Residue-by-residue replacements in a nanobody against a T9SS C-terminal domain protein

The target is a T9SS C-terminal target domain-containing protein from Chryseobacterium carnipullorum, possibly just one domain of it. The site is a patch of strands and adjoining loops, and the binder is a 121-residue nanobody.

Target sequence: MSDLHEFYYSVSDQKKYERKTSVYPDPVKEALTIQNAPSKEYKIFSMVGNLSLSGSLERDSIHVSGLTKRVYIIQIGDVIKKFIKD

Starting nanobody: DVQLQESGGGSVQAGGSLTLSCTASGLDFRKINAGWYRQAPGKERELIATITIGGIINYKDSVQGRFIITRDNTGDNTKSTVTLQMNRLKPEDTAVYYCNTIDFERVQLTWGQGTRVTVSS

The two are predicted to dock like this:
């Protein structure tokens, strides 16, 4: 039995539970935590597209205390997420 | 959705020039950052040039002064062309080059398929 359609449903259900990147807390004051980051490199942009902060993750955390209070977008590899700096 | 098509890659001798092109079609290109990344064999993809919504341009130090990013949108806003002019190419510039866009309205990142650049000594 190598019918991937039937096997796909079983395997695909497990793949639907694969780790997904999450970013918290939202809002954040000092340290943003990245769960299941697909890359160590990150870029944080303002909502008008300017790069506000970039670097490499250190223990899945980013110090964001220097960012102004506003909405941001973070890019980590192929993942992009919105968050609020408070 | 934004759809991206890169072109212009190929082989060139050191010191030569190449122009890469990335044509994007989608909704509103005035709300989209565009950029070029590259990935050399065995290395992580690296950002080398960006042009923001507001037209601010940034380059990685290793390409500053040699590479020029430009962006031209059609008047009907259905297409955007982002160009990377690569001058004084070095063997270290050998990589697969990717354009990307970040859509700040839709919170969406899109990558092109990549175009290979080989620079021979």
């Amino acid at each position: 039995m190598s019918d991937l359609h039937e096997f796909y449903y079983s395997v695909s259900d497990q793949k639907k539970y694969e780790r997904k990147t999450s970013v918290y807390p939202d809002p954040v004051k000092e340290a943003l935590t990245i769960q299941n980051a697909p890359s160590k490199e990150y870029k944080i942009f303002s909502m008008v597209g300017n790069l506000s902060l970039s670097g490499s993750l250190e223990r899945d955390s980013i110090h964001v205390s220097g960012l102004t209070k506003r909405v941001y977008i973070i890019q980590i590899g192929d993942v992009i997420k919105k968050f609020i700096k408070d | 959705d934004v759809q991206l098509q890169e072109s212009g890659g190929g082989s060139v001798q050191a010191g030569g020039s190449l122009t890469l092109s990335c044509t994007a079609s989608g909704l509103d290109f005035r709300k989209i950052n565009a950029g070029w990344y590259r990935q050399a064999p065995g290395k992580e993809r690296e950002l080398i040039a960006t042009i923001t919504i507001g037209g601010i341009i940034n380059y990685k130090d290793s390409v500053q002064g040699r590479f020029i990013i430009t962006r031209d949108n059609t008047g009907d806003n259905t297409k955007s062309t982002v160009t990377l002019q690569m001058n004084r190419l070095k063997p270290e510039d050998t990589a697969v080059y990717y354009c990307n866009t970040i859509d700040f309205e839709r919170v969406q990142l899109t990558w092109g398929q990549g175009t290979r650049v080989t620079v021979s000594s």

Numbering runs sequentially along each chain rather than by an antibody scheme. All structures and binding effects here are computed, not measured.

At the start, the binder's CDR3 lies over the target's Phe45, Met47, Ile73 and Ile80, while CDR1 and CDR2 meet the target's loop at Val48 and Gly49. From the framework, Tyr37 hydrogen bonds to the target's Gln75, and Arg45 and Trp111 engage its Asp78. Each candidate is built on the running best and compared with it, and replacements are always in the binder.

1. Phenylalanine in place of Leu109: a much worse binder, by prediction. This CDR3 leucine rests against the target's Gln75 and Ile80, whereas the candidate has no reliable docking arrangement. Both side chains are hydrophobic, so I suspect the rigid, wider ring is the wrong shape for the space. Leucine stays.

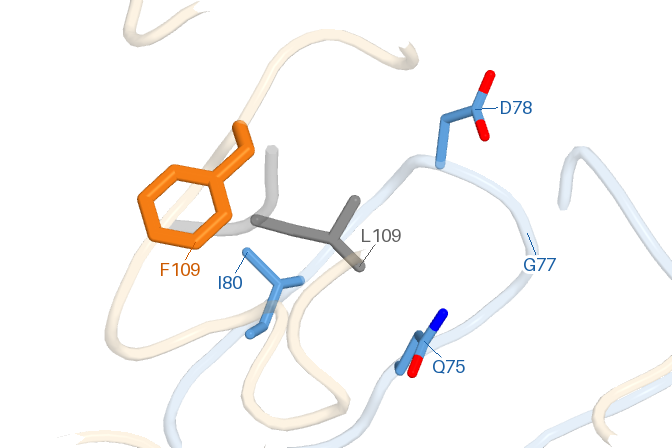
Phenylalanine in place of Leu109, overlaid on the earlier pose near the target's Gln75 and Ile80, with the old side chain gray, the new one orange and target residues blue. Dashes in these pictures mark polar contacts in a single prediction; the discussion ignores those that don't recur across predictions.

2. Lysine in place of Asn33, phenylalanine in place of Ile102 and isoleucine in place of Leu109 mean a large predicted loss for complex formation. Asn33, in CDR1, hydrogen bonds to the backbone of the target's Gly49, and Ile102, in CDR3, sits against its Phe45 and Ile80. With three contact residues altered and no trustworthy pose, blame can't be assigned.

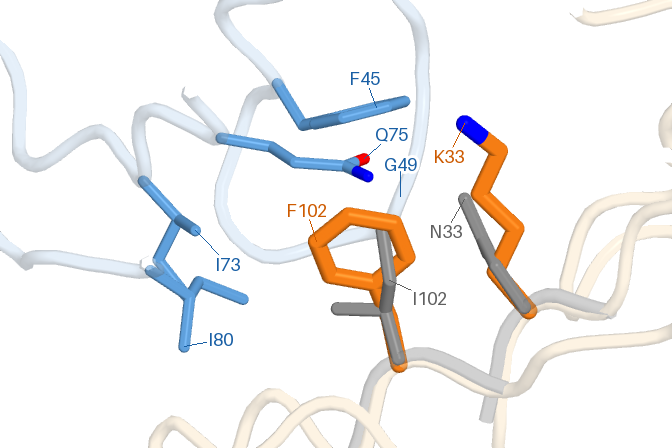
Lysine in place of Asn33 and phenylalanine in place of Ile102, overlaid near the target's Phe45, Gly49 and Ile80.

3. The way I read the prediction, asparagine in place of Thr52, tyrosine in place of Ile102 and proline in place of Leu109 are a heavy loss for binding. Thr52, in CDR2, lies against the target's Gly49; the other two share its Ile80. No convincing complex emerges. Tyrosine may crowd the patch and proline may distort the backbone, but neither is isolated.

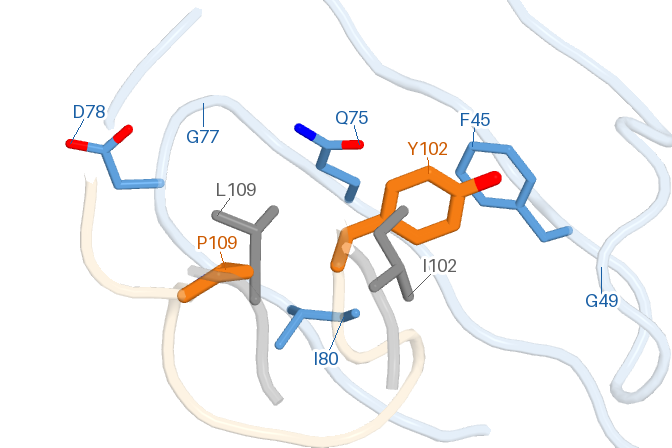
Tyrosine in place of Ile102 and proline in place of Leu109, overlaid near the target's Phe45, Gln75 and Ile80.

4. Applied to the running best, threonine in place of Asn100, tyrosine in place of Phe104 and glutamate in place of Gln108 strongly disfavor predicted binding. Asn100 and Gln108 only graze the target, but Phe104 nestles among its Phe45, Met47, Gly49 and Ile73. A hydroxyl could be costly in such nonpolar surroundings, though the uncertain pose can't confirm that.

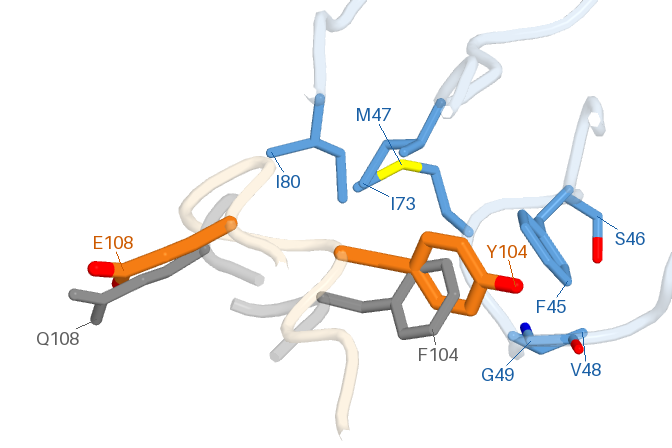
Tyrosine in place of Phe104 and glutamate in place of Gln108, overlaid near the target's Phe45, Met47, Ile73 and Ile80.

5. Methionine in place of Leu109 is expected to make the nanobody bind better. It keeps leucine's contacts with the target's Gln75 and Ile80 and also reaches Asp78. A slim, flexible chain can presumably follow this surface where the phenylalanine ring could not. This becomes the running best.

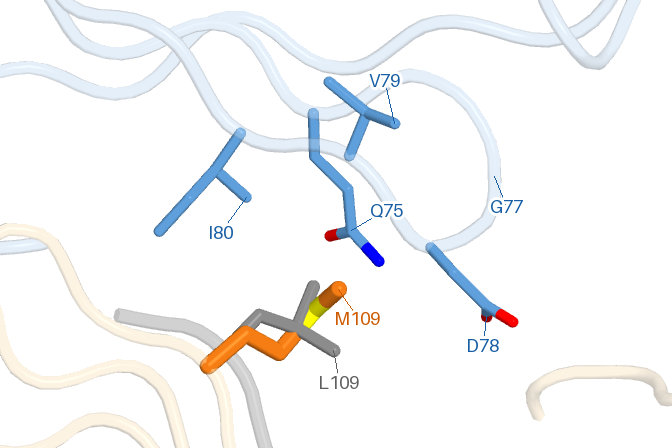
Methionine in place of Leu109, beside the target's Gln75, Asp78, Val79 and Ile80.

6. Histidine in place of Thr52: a worse predicted binder. In the running best, threonine just brushes the target's Gly49 and Asn50, while histidine hydrogen bonds to the Gly49 backbone. The added bond may not repay the cost of taking a polar ring out of water. Threonine stays.

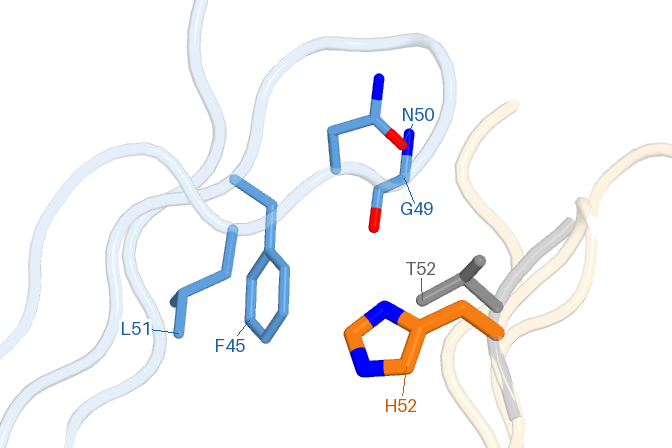
Histidine in place of Thr52, beside the target's Gly49, Asn50 and Leu51.

7. For phenylalanine in place of Lys31, tyrosine in place of Thr52 and arginine in place of Gln108, the computed consequence is a large loss. Tyr52 leans on the target's Lys43 and Phe45, Phe31 in CDR1 skims its Val48, and position 108 still grazes its Ile80. The binder shifts, gaining some packing but losing that of Asn33 on the target's Gly49, Ile53 on its Val48 and Phe104 on its Met47. Disturbing that loop probably outweighs the gains.

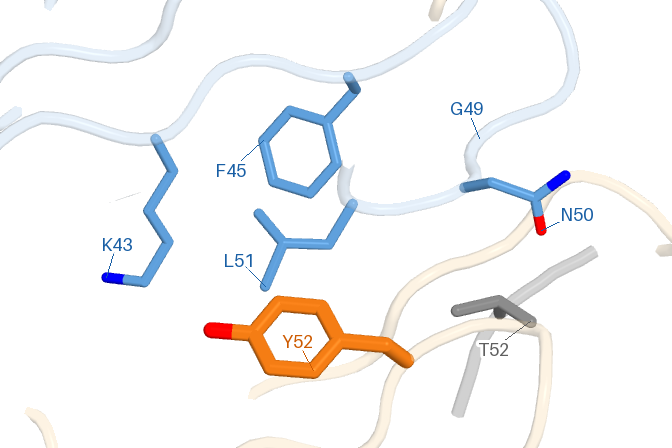
Tyrosine in place of Thr52, with the target's Lys43, Phe45, Gly49 and Leu51.

8. As I see the modelling, serine in place of Gly54 is a loss for binding. This CDR2 glycine has no lasting target contact, and serine makes only a glancing one with the target's Asn50. The contacts don't explain the drop, and glycine stays.

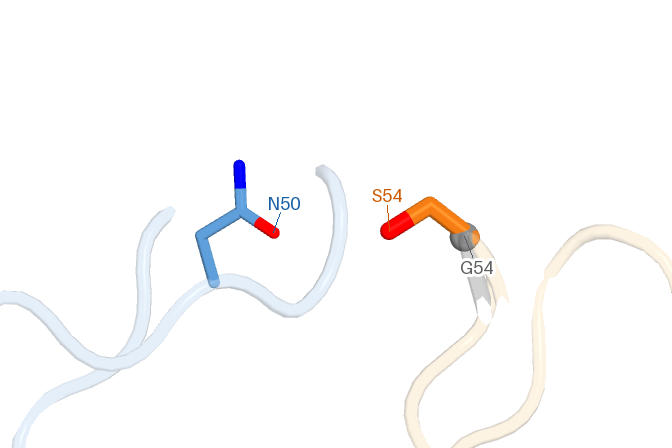
Serine in place of Gly54, near the target's Asn50.

9. Methionine in place of Ile56, leucine in place of Phe104 and isoleucine in place of Val107 strongly disfavor binding in the prediction. Ile56, in CDR2, hardly meets the target's Asn50, whereas Phe104 fills the hydrophobic patch and Val107 covers the target's Ile73 and Ile80. The candidate finds no dependable pose, so staying hydrophobic is apparently not enough.

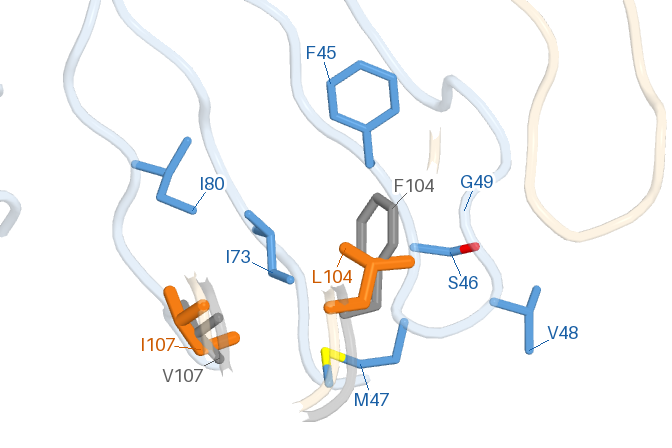
Leucine in place of Phe104 and isoleucine in place of Val107, with the target's Phe45, Met47, Ile73 and Ile80.

10. Tyrosine in place of Thr52, histidine in place of Phe104 and serine in place of Val107 are predicted to make the nanobody bind far worse. Its placement becomes uncertain. Both CDR3 residues that cover the target's Ile73 turn polar, a plausible cause, which leaves Tyr52 hard to judge.

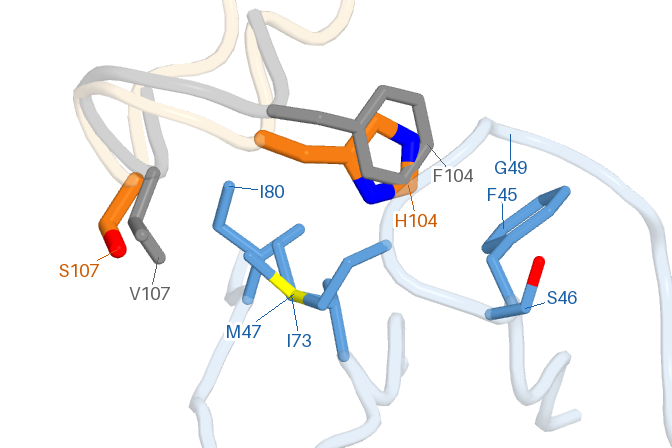
Histidine in place of Phe104 and serine in place of Val107, overlaid near the target's Phe45, Ile73 and Ile80.

11. Serine in place of Phe29, serine in place of Gly54 and leucine in place of Glu105: a better binder, as modelled. Positions 29 (CDR1) and 105 (CDR3) make no sustained target contact before or after, and Ser54 again brushes the target's Asn50. Since Ser54 alone was unfavorable, the other replacements seem to matter, perhaps through loop shape, but the contacts give no explanation. All three carry forward.

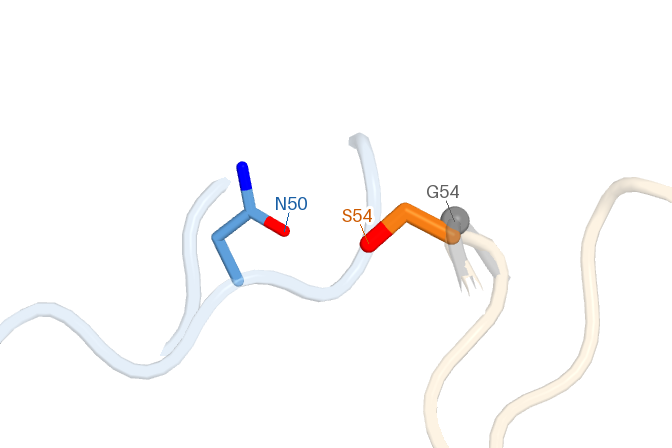
Serine in place of Gly54, shown with the target's Asn50.

12. On this new background, phenylalanine in place of Lys31, tyrosine in place of Thr52 and arginine in place of Gln108 bring a large predicted loss. Tyr52 settles on the target's Phe45, Phe31 finds no steady partner, and Arg108 skims the target's Ile80. The binder shifts again. New contacts, including Val107 on the target's Lys81, come at the expense of Asn33 packing on its Gly49, Ile53 on its Val48 and Met109 on its Gln75.

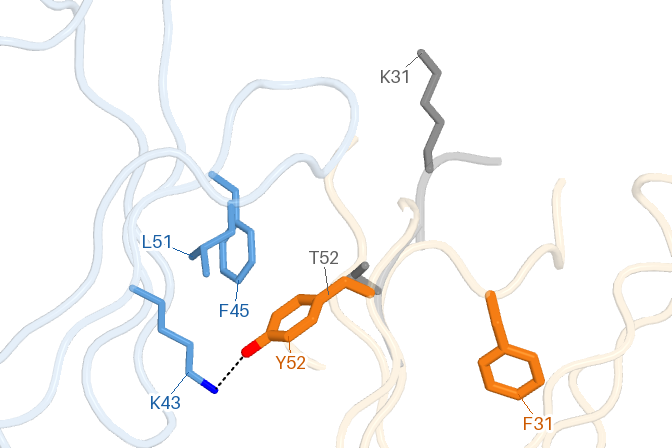
Tyrosine in place of Thr52 and phenylalanine in place of Lys31, with the target's Lys43, Phe45 and Leu51.

13. To my eye, the prediction makes tyrosine in place of Val107 a loss for binding. Valine now touches the target's Ile73, Ile80 and Lys82; tyrosine keeps Ile73 and Lys82 but trades Ile80 for Met47. The compact side chain seems the better fit here, and it stays.

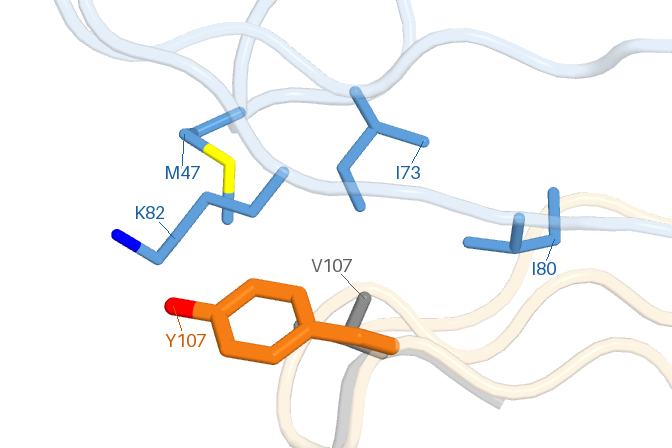
Tyrosine in place of Val107, among the target's Met47, Ile73, Ile80 and Lys82.

14. Applied to the running best, glutamine in place of Asn33, phenylalanine in place of Val107 and phenylalanine in place of Met109 sharply disfavor computed binding. No credible pose remains. Methionine had stretched along the target's Gln75, Asp78, Val79 and Ile80. Aromatics at 107 and 109 have each fared poorly alone, and the longer glutamine could also misplace the bond to the target's Gly49.

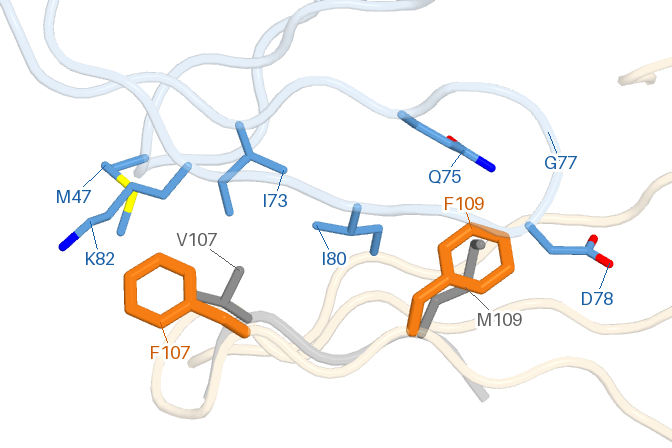
Phenylalanine in place of both Met109 and Val107, with the target's Ile73, Gln75, Ile80 and Lys82.

15. Glycine in place of Ser54, arginine in place of Gln108 and glutamate in place of Met109 are expected to make the nanobody bind much worse. The first two positions touch the target only lightly, and the candidate won't dock convincingly. My suspect is glutamate, which puts negative charge where methionine lay against the target's Asp78 and Ile80.

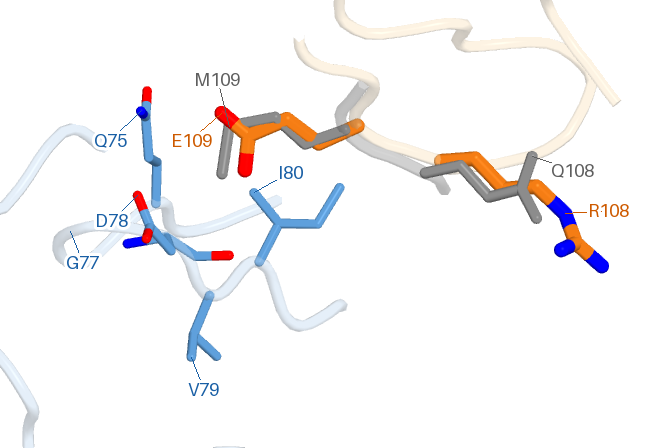
Glutamate in place of Met109 and arginine in place of Gln108, overlaid near the target's Gln75, Asp78 and Ile80.

16. Phenylalanine in place of Ser54: a far worse predicted binder. The light touch on the target's Asn50 gives way to packing against its Val48. That looks attractive, so the contacts alone don't account for the result; the CDR2 turn may simply tolerate bulk poorly. Serine stays.

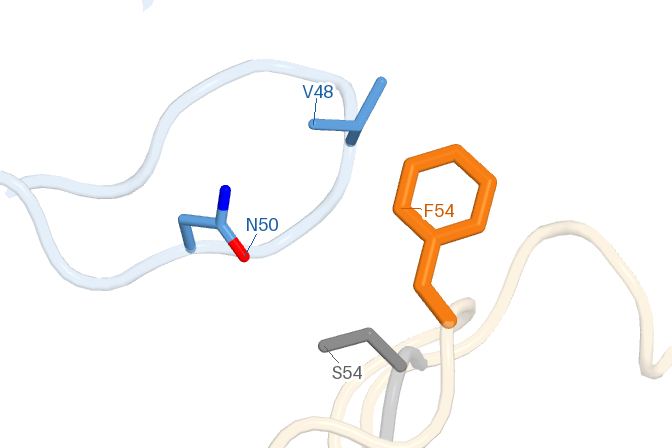
Phenylalanine in place of Ser54, near the target's Val48 and Asn50.

17. With serine in place of Ala34, tyrosine in place of Thr52 and arginine in place of Gln108, complex formation shows a predicted gain. Where threonine grazed the target's Gly49, Tyr52 now lies on its Leu51, a reasonable partner for a ring. Ser34, in CDR1, has no steady contact, and Arg108 skims the target's Ile80. Unlike candidate 12, this one keeps Lys31 and adds Ser34; either difference might let tyrosine fit without shifting the binder. All three replacements carry forward.

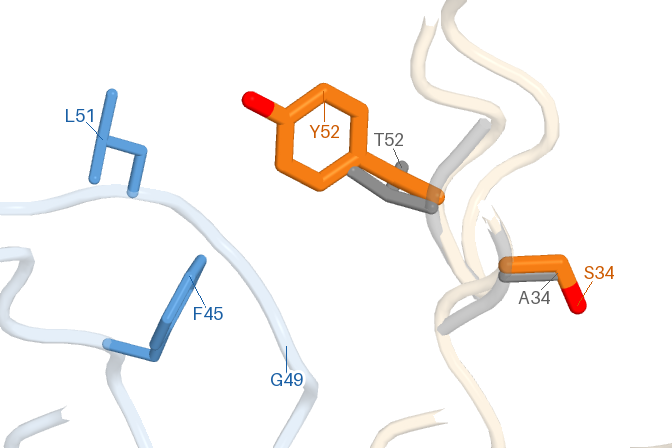
Tyrosine in place of Thr52 and serine in place of Ala34, with the target's Phe45, Gly49 and Leu51.

18. The way I see it, aspartate in place of Asn33, methionine in place of Ser54 and alanine in place of Ile102 are a severe loss for modelled binding. No reliable complex forms. Aspartate lacks asparagine's hydrogen bond donor, which may matter at the target's Gly49, and alanine is probably too short to cover its Phe45 and Ile80.

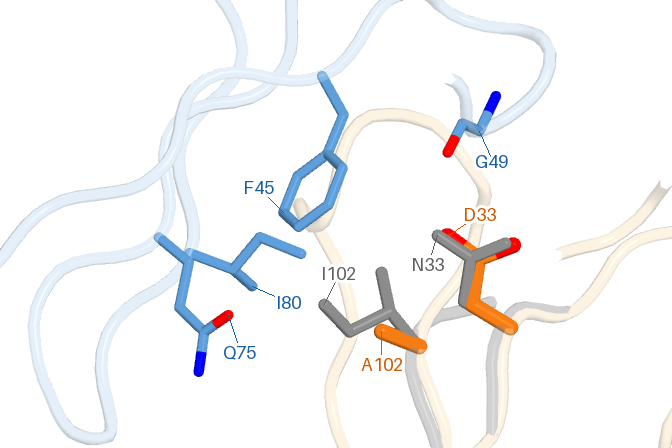
Aspartate in place of Asn33 and alanine in place of Ile102, overlaid near the target's Phe45, Gly49 and Ile80.

19. Proline in place of Asn33, glycine in place of Ser54 and alanine in place of Phe104 strongly disfavor predicted binding. Proline removes the amide that bonds to the target's Gly49, and alanine removes the ring spanning its Phe45, Met47 and Ile73. Either could explain why no clear pose is found.

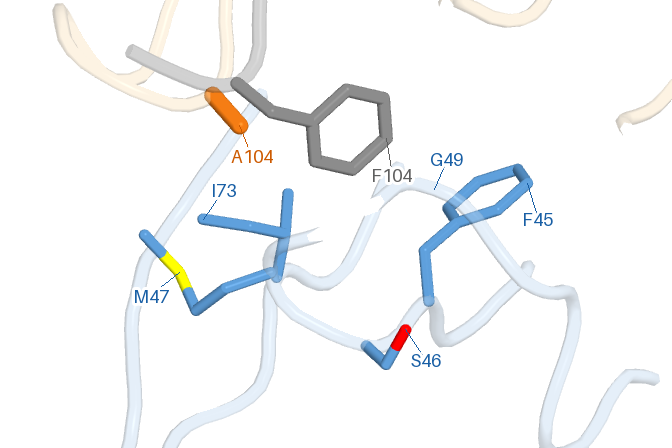
Alanine in place of Phe104, with the target's Phe45, Met47, Gly49 and Ile73.

The overall best is candidate 17, carrying Ser29, Ser34, Tyr52, Ser54, Leu105, Arg108 and Met109. It is predicted to bind far better than the start, with a confidently modelled interface.

Final nanobody: DVQLQESGGGSVQAGGSLTLSCTASGLDSRKINSGWYRQAPGKERELIATIYISGIINYKDSVQGRFIITRDNTGDNTKSTVTLQMNRLKPEDTAVYYCNTIDFLRVRMTWGQGTRVTVSS

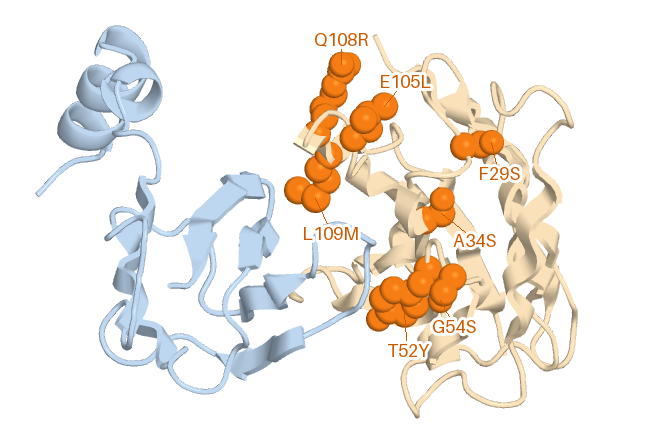
The whole final complex, with the target pale blue, the binder pale orange and side chains that differ from the start as orange spheres.

So what does this target want? The predictions favor close-fitting hydrophobic cover from CDR3: Ile102 on the target's Phe45 and Ile80, the Phe104 ring among its Phe45, Met47 and Ile73, and compact Val107 against its Ile73 and Lys82. At 109 they favor flexible methionine, the only replacement that helps on its own.

Around that core, the favored design keeps Asn33 bonded to the target's Gly49 backbone and Ile53 on its Val48, with Tyr52 on its Leu51 in the right background. The untested framework contacts remain too: Tyr37 hydrogen bonds to the target's Gln75, while its Asp78 takes a salt bridge from Arg45 and a hydrogen bond from Trp111.

The predictions argue against phenylalanine at 54 or 109, tyrosine at 107, histidine at 52, and combinations that shift the binder along the target's Val48–Gly49 loop. Every candidate altering Asn33, Ile102 or Phe104 fares far worse, though always alongside other replacements, so keeping them is prudent rather than proven.